# Side-chain replacements in an antibody Fv against a bacterial Ada DNA repair metal-binding domain-containing protein

Target, the Ada DNA repair metal-binding domain-containing protein (residues unprefixed): MWKLLDAQGEPSLSREPGRLGGHRRSKVYGRLDCPAALLALSKGGYRQHRVFFIDEPTAISAGFRPCGRCMVAEYRQWNSENRKQETECSSYHH

Starting Fv (heavy chain H: and light chain L:, each numbered sequentially): VH: EVQLVQSGAEVKKPGASVKVSCKASGYTSSLYVIHWVRQAPGQGLEWIGGILPAFGLPFYRRKFQGRVTMTADTSTSTVYMELSSLRSEDTAVYYCARPRLLYRFAFHYWGQGTLVTVSS VL: DVQVTQSPSSLSASVGDRVTITCRSSQSLDYDDGKNFLSWYLHKPGKAPQLLIYEGSNRASGVPDRFSGSGSGTDFTLTISSLQPEDFATYYCQQELQTRGTFGQGTKVEIK

In silico complex, binder last:
Amino acid sequence: MWKLLDAQGEPSLSREPGRLGGHRRSKVYGRLDCPAALLALSKGGYRQHRVFFIDEPTAISAGFRPCGRCMVAEYRQWNSENRKQETECSSYHH
Amino acid sequence: EVQLVQSGAEVKKPGASVKVSCKASGYTSSLYVIHWVRQAPGQGLEWIGGILPAFGLPFYRRKFQGRVTMTADTSTSTVYMELSSLRSEDTAVYYCARPRLLYRFAFHYWGQGTLVTVSS
Amino acid sequence: DVQVTQSPSSLSASVGDRVTITCRSSQSLDYDDGKNFLSWYLHKPGKAPQLLIYEGSNRASGVPDRFSGSGSGTDFTLTISSLQPEDFATYYCQQELQTRGTFGQGTKVEIK
């Protein structure tokens, strides 16, 4: 049994291992073998916030955004949409 | 611009079901979770659940599991919440809501609310 | 499971008063970047809730600057610097850490 996060961000036991990793405090998800995540794990402190998801829709529903280093296409889509929303607010002030 | 427009008020008897719709406009992405929140008379705001329309993935507060079903039709930009086995305690105004930003939970956009009255 | 509790449950105030509402979380709501997983809403009978503050201290679009959010960790405050007639309403905090939209029980602000 593996401890994962569900779509609500709550701990859940699974017979299947997680396919994605995440960091609870930055709300970023990515590949299990992400070099940035592995480096952070080697330094300590990161491990206490490390979480795992069964799949990407679950990570998204739990409010995690894609890692900009190991999930570049997904991150660009996320960032483009959120930058557009922030820009619309700013442009109304000029 | 972003608008969430809900179906009209409903009067139901105990034991019946109600299905409330929420039609989204002013944006195109199906990656925004649509949340449902209700307020019974004299009570505070209560989160019911949500659905991620791009994947048809619903998630429910434990209190409502077994009685609530949320579905999405991305072709019409509409989500639905169906609540079954209605009780008088389910009398409330039901709202759909969307976060301001993708994958966040601060609900900037709200539907106008749908009053559901459950009475004998 | 993150719980949030508001204080007070209600208060009476006059136009022009400074009003302070607190919200306490069962877990830290800190982001790594100094932001916080907490929002504040205003709700009037017959109207949809209105987002006032998100990420602990950011005012939502169109919200007057008399509204401010502050706090970190587990303790958060909504302040209305000079209460206006349109501010008599019920206010809710909400944790943003988990998908489950956990709202506080509400604080009703009434005219004195």

All structures, and all gains or losses in binding, were computed rather than measured.

## CDR-H2 and the surrounding loops

Step 1 concerned H:L57F in CDR-H2 and L:Q98N in CDR-L3, which together were predicted to help binding. H:L57 had packed only against P57, whereas the broader phenylalanine also reached A7, T58 and S61. L:N98 formed a hydrogen bond to E10, which the glutamine had merely grazed, although L:R100 lost its salt bridge to E10. Either replacement could have supplied the gain. This variant became the parent, the design on which further replacements were made.

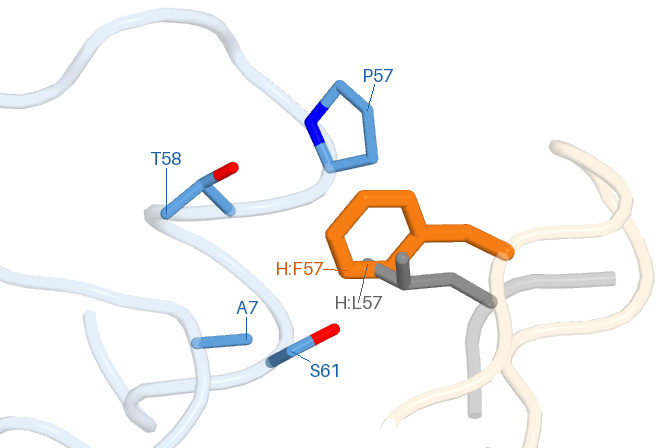
H:L57F with target A7, P57, T58 and S61, showing the old side chain in gray, the new one in orange and the target residues in blue. In every panel, a dashed line is a polar contact in that particular model; the text follows the consensus of the predictions, so the two can differ.

In step 2, the H:F57Y variant was predicted to bind far less tightly than the parent. Tyrosine retained A7 and P57 and hydrogen-bonded to T58, but no longer packed against T58 or S61. The new bond probably did not repay the cost of accommodating a polar hydroxyl.

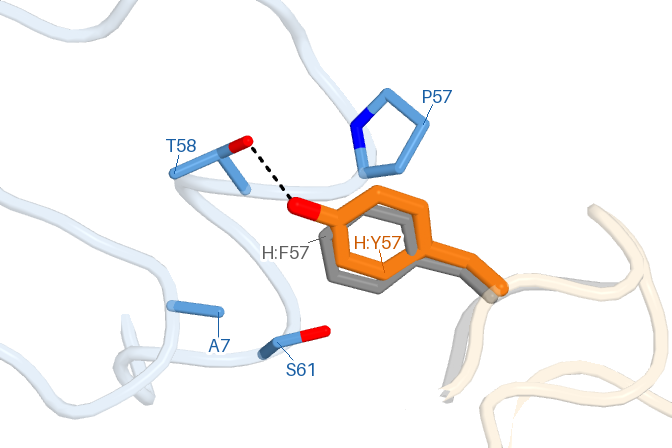
H:F57Y with target A7, P57, T58 and S61.

With H:L52N and L:Y31Q installed in step 3, the Fv was modelled as a far inferior binder. In the parent, H:L52 lay against P57 and I60, and L:Y31 of CDR-L1 against R25 and K27. The variant could not be placed reliably. Both replacements removed nonpolar surface, a plausible cause, but their effects were not separated.

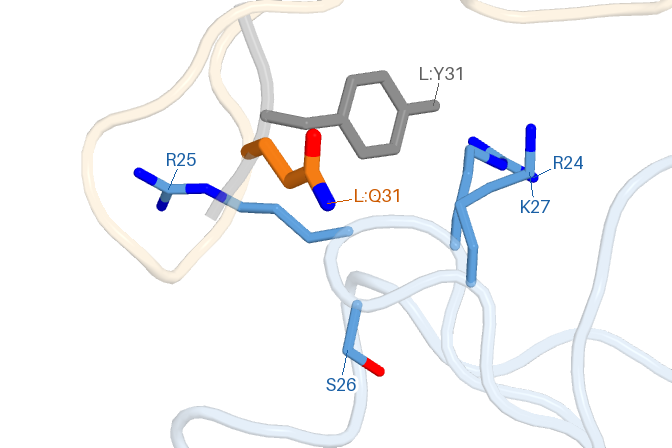
L:Y31Q with target R24, R25, S26 and K27.

Swapping in H:R100T at step 4 left predicted binding about the same. This CDR-H3 arginine had hydrogen-bonded to the Q85 backbone, while threonine only brushed Q85 and C89, and L:S61 gained contact with C89. The arginine's bond thus appeared dispensable, but the parent was retained.

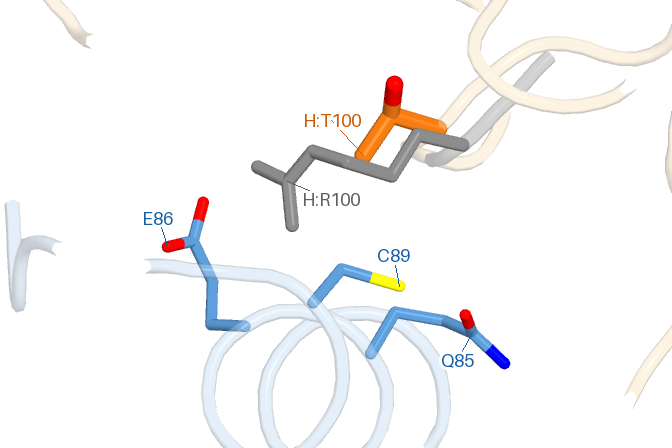
H:R100T with target Q85, E86 and C89.

Step 5 combined H:L52W with L:R100H, a pair predicted to hurt binding severely. H:L52 had rested on P57 and I60, and L:R100 of CDR-L3 on Q8 and E10. No dependable model of the complex emerged. Tryptophan may have crowded the leucine's site, or histidine may have lacked the reach and positive charge suited to E10.

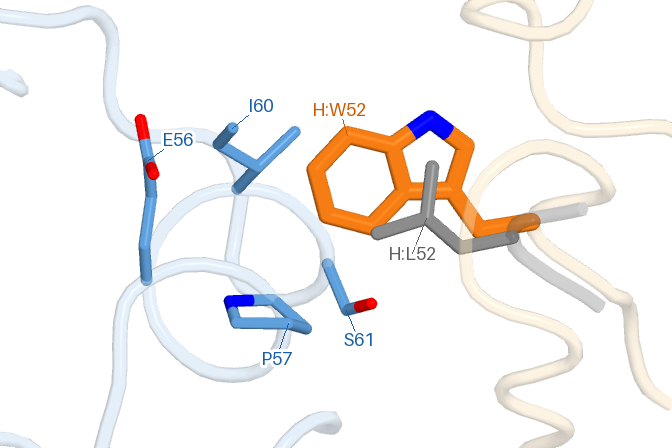
H:L52W with target E56, P57, I60 and S61.

## CDR-L1 and CDR-H2

In step 6, the L:D30L variant was predicted to bind far more tightly than the parent, and it was carried forward. The CDR-L1 aspartate had made no persistent target contact, whereas L:L30 hydrogen-bonded through its backbone to R25. Elsewhere, H:Y32 gained a hydrogen bond to Q85 and the L:R100 salt bridge to E10 returned, while the L:N98 bond to E10 and the H:Y103 contact with F64 lapsed. Because the new bond used the backbone, leucine probably acted indirectly, perhaps by altering the loop's conformation.

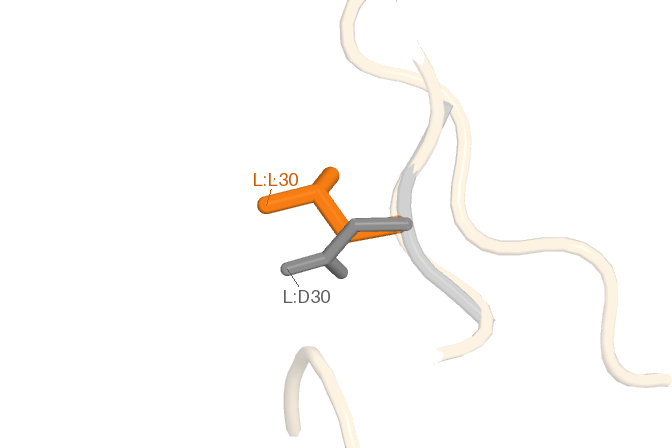
L:D30L, with no target residue near enough to be drawn.

With H:F55M and H:F57T installed in step 7, the Fv was expected to be a much poorer binder. Methionine kept E56 and P57 but lost I60, and threonine kept P57 but lost A7, T58 and S61. Removing both CDR-H2 rings thus uncovered part of the target helix, a likely reason for the decline.

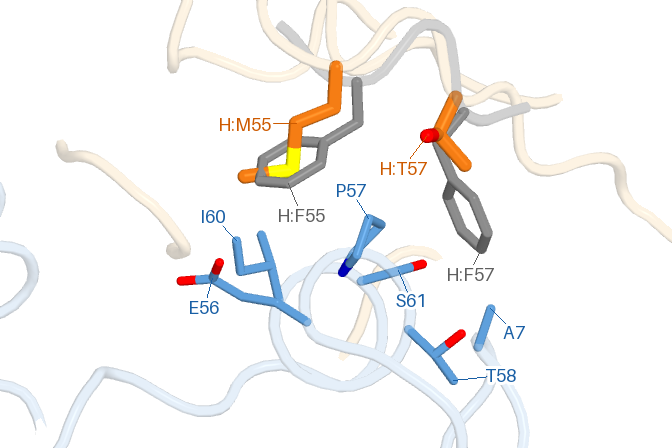
H:F55M and H:F57T with target A7, E56, P57, T58, I60 and S61.

## CDR-H3 and the surface around target W78

Swapping in H:Y103H at step 8 gave a far weaker predicted binder. The CDR-H3 tyrosine had nestled among I60, R65, P66 and W78, linking separate stretches of the target. The variant's position was uncertain, but the smaller, more polar histidine presumably filled this largely nonpolar site poorly.

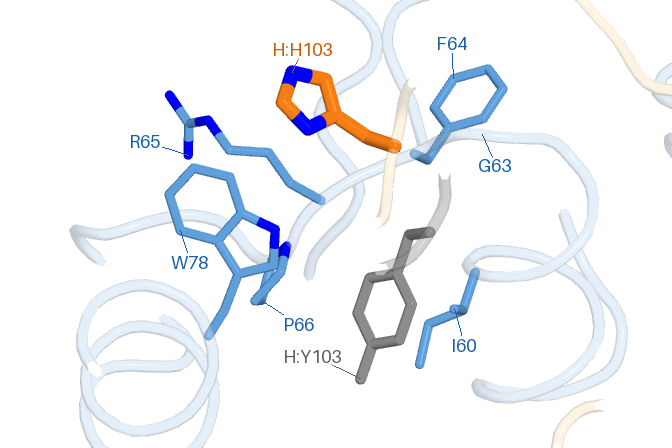
H:Y103H with target I60, G63, F64, R65, P66 and W78.

Step 9 concerned H:F59N in CDR-H2 and H:L102Y in CDR-H3, which were computed to harm binding greatly. Asparagine retained A7 but lost S61. Tyrosine packed against W78 and E81 as leucine had, yet the backbone hydrogen bond to N82 disappeared, possibly because the larger ring displaced the loop. The loss could not be assigned to either replacement alone.

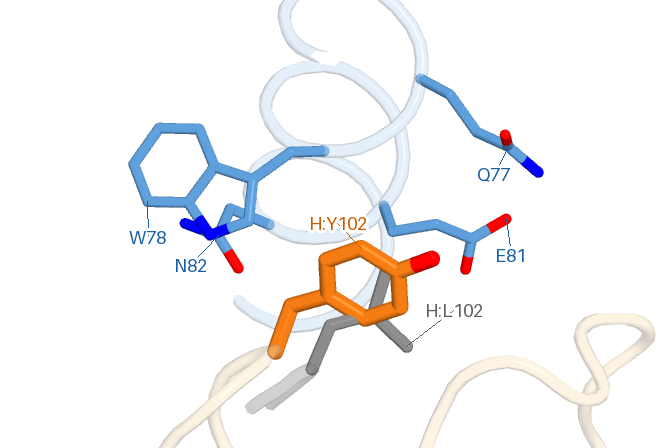
H:L102Y with target Q77, W78, E81 and N82.

In step 10, the variant carrying H:L101M and H:L102N was predicted to form a far weaker complex than the parent. Methionine kept N82 and E86 but lost Q85. Asparagine made only glancing contacts, giving up leucine's packing on W78 and E81 and its backbone bond to N82. Neighbouring H:Y103 also lost I60 and R65, suggesting that the disturbance spread along CDR-H3.

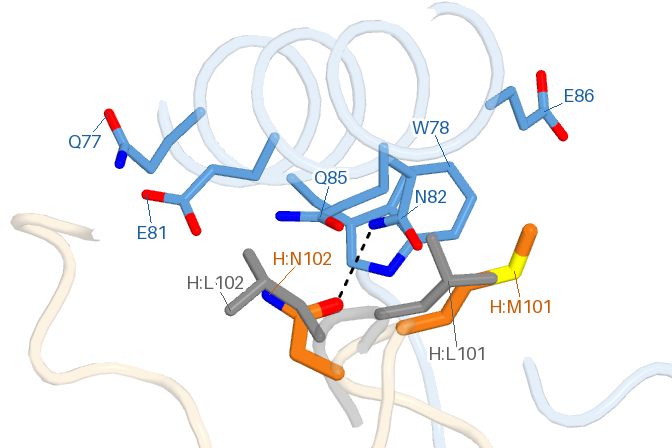
H:L101M and H:L102N with target Q77, W78, E81, N82, Q85 and E86.

## Aromatic positions across both chains

With H:F57W and H:R100S installed in step 11, the Fv was modelled as a greatly inferior binder. H:F57 had covered A7, P57, T58 and S61, while H:R100 bonded to the Q85 backbone and touched C89. The new contacts could not be established. Since threonine had been tolerated at H:100 in an earlier parent, the bulky tryptophan was the likelier cause, although it was not tested alone.

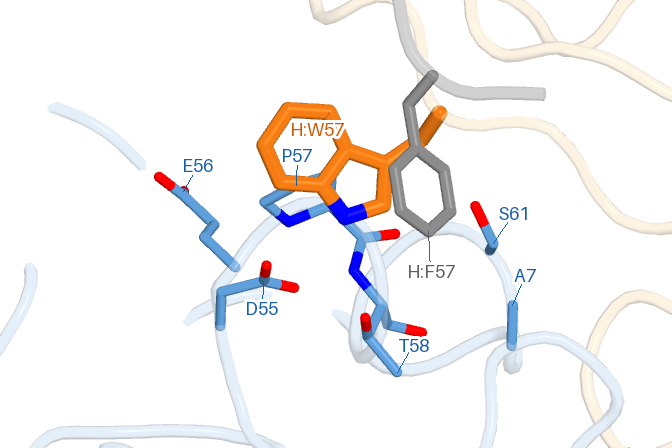
H:F57W, superposed on the parent's pose, with target A7, D55, E56, P57, T58 and S61.

Swapping in H:F57I and L:Y31D at step 12 left the Fv a much weaker predicted binder. This removed the rings lying against the P57 patch and against R25 and K27, and no binding mode was resolved. Aspartate might seem a good match for those basic residues, but any attraction apparently failed to offset the combined loss of aromatic packing.

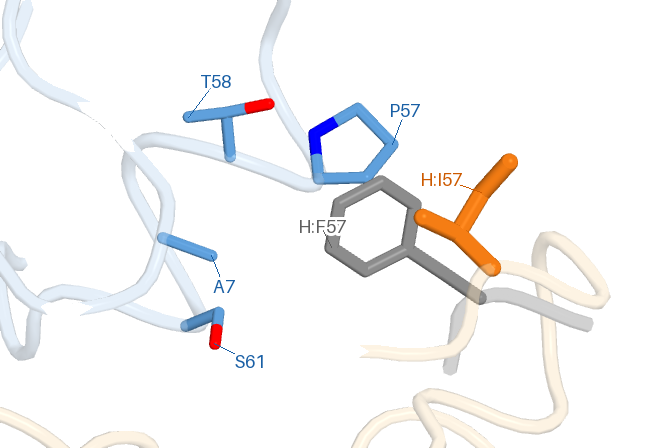
H:F57I with target A7, P57, T58 and S61.

Step 13 paired H:F105W in CDR-H3 with L:D32G in CDR-L1, and was predicted to impair binding sharply. H:F105 had lain against A62 and G63, while L:D32 held R25 through packing, a salt bridge and a backbone hydrogen bond. The variant's placement was unreliable. Tryptophan may have been too large so near the target backbone, and glycine could not form the salt bridge.

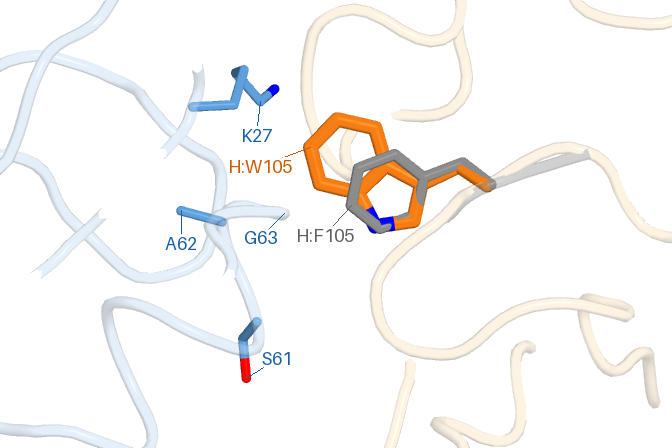
H:F105W with target K27, S61, A62 and G63.

In step 14, the variant with H:F59Q and L:F37Y was predicted to bind more tightly than the parent, which it replaced. Glutamine kept A7 but lost S61, and the CDR-L1 tyrosine did not maintain phenylalanine's contact with K27. H:Y32 also lost its bond to Q85, and L:E55 approached the like-charged E86. These contacts did not explain the gain, and neither replacement could be credited alone.

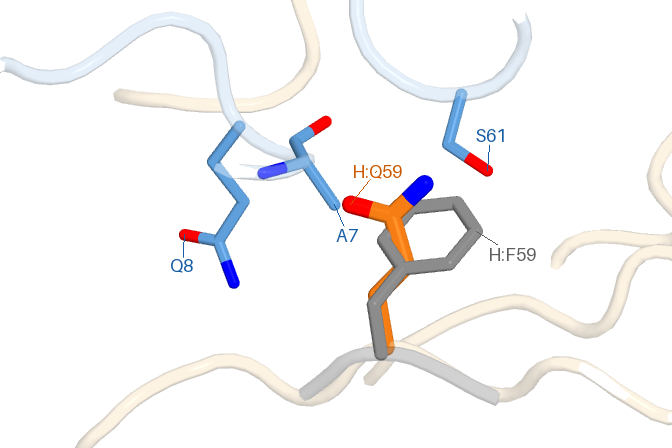
H:F59Q with target A7, Q8 and S61.

## Rim and centre of the interface

With H:Q59L installed in step 15, the Fv was expected to be a far worse binder. Leucine retained A7 and added Q8, but framework residue H:W47 lost Q8 and H:F57 lost S61. Disturbed neighbouring packing may have contributed, although other contacts were gained and the size of the decline remained unexplained.

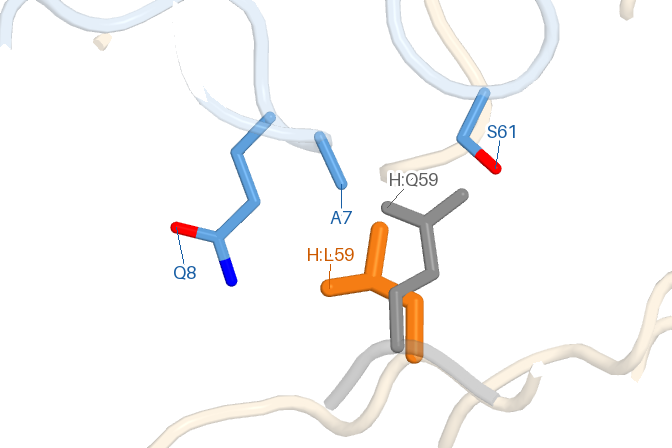
H:Q59L with target A7, Q8 and S61.

Swapping in H:L101R at step 16 greatly weakened predicted binding. Leucine had packed along N82, Q85 and E86. Arginine formed a salt bridge to E86 but packed only against N82. Charged groups are costly to remove from water, so the ion pair was probably worth less than leucine's fit against the helix.

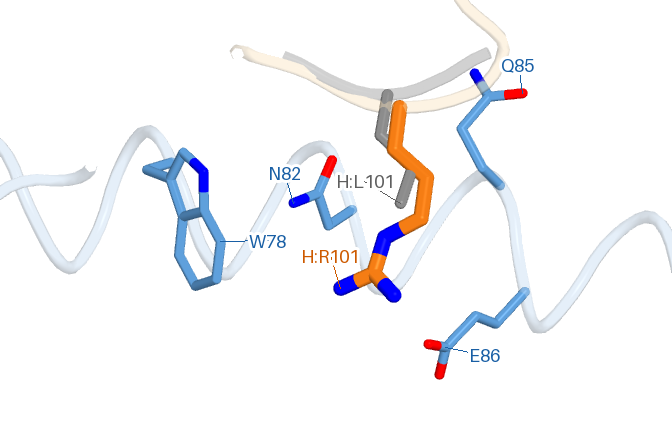
H:L101R with target W78, N82, Q85 and E86.

Step 17 concerned L:D32G alone, which was predicted to hurt binding. Glycine preserved the backbone hydrogen bond with R25 but lost the packing and salt bridge, and L:R100 no longer packed against E10. The aspartate side chain therefore appeared useful, though glycine's flexibility may also have mattered. The decline was milder than in step 13, hinting that H:F105W had added to that loss, albeit in a different parent.

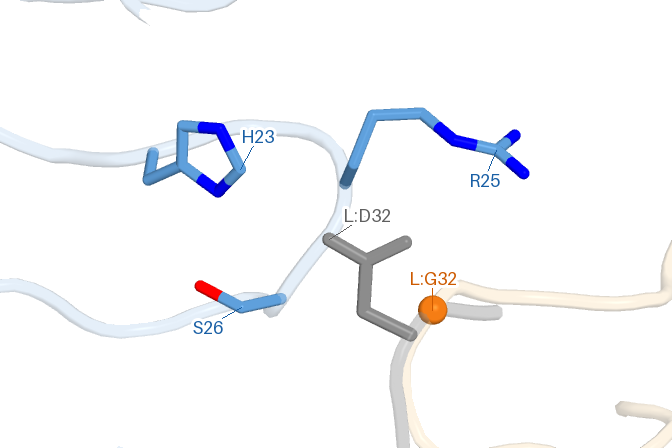
L:D32G with target H23, R25 and S26.

In step 18, the variant with H:Y103W and L:A60E was computed to bind far less tightly than the parent. H:Y103 had fitted among I60, F64, R65, P66 and W78, whereas L:A60 of CDR-L2 only skimmed C89. No trustworthy arrangement was obtained. Crowding by tryptophan seemed the likelier cause, but the added negative charge could also have contributed.

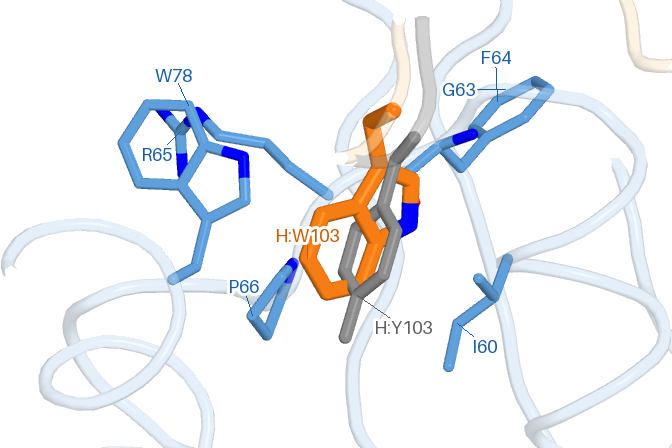
H:Y103W with target I60, G63, F64, R65, P66 and W78.

## The interface as a whole

The best design was that of step 14, which carried H:L57F, H:F59Q, L:D30L, L:F37Y and L:Q98N. It was predicted to bind far better than the starting Fv, with a confidently modelled interface.

Final sequence: VH: EVQLVQSGAEVKKPGASVKVSCKASGYTSSLYVIHWVRQAPGQGLEWIGGILPAFGFPQYRRKFQGRVTMTADTSTSTVYMELSSLRSEDTAVYYCARPRLLYRFAFHYWGQGTLVTVSS VL: DVQVTQSPSSLSASVGDRVTITCRSSQSLLYDDGKNYLSWYLHKPGKAPQLLIYEGSNRASGVPDRFSGSGSGTDFTLTISSLQPEDFATYYCQQELNTRGTFGQGTKVEIK

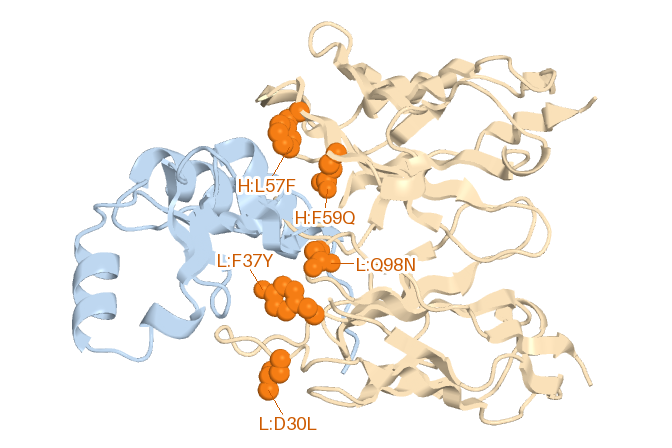
The final complex, with the target in pale blue, the Fv in pale orange and side chains that differ from the start as orange spheres.

The predictions favored closely sized nonpolar and aromatic side chains in the heavy-chain loops. Single replacements gave the clearest support for phenylalanine at H:57 against A7, P57, T58 and S61, tyrosine at H:103 among I60, R65, P66 and W78, and leucine at H:101 along N82, Q85 and E86. Paired replacements suggested, less firmly, keeping H:L52, H:F55, H:L102 and H:F105. Beside A7, glutamine was preferred to leucine at H:59, while H:100 tolerated threonine in place of arginine.

In the light chain, the predictions favored a CDR-L1 that engaged R25, with leucine rather than aspartate at L:30, a salt-bridging aspartate at L:32 and, less certainly, tyrosine at L:31. They disfavored designs that put tryptophan into already occupied sites, made central packing residues smaller and more polar, or gave up packing for a new hydrogen bond or salt bridge.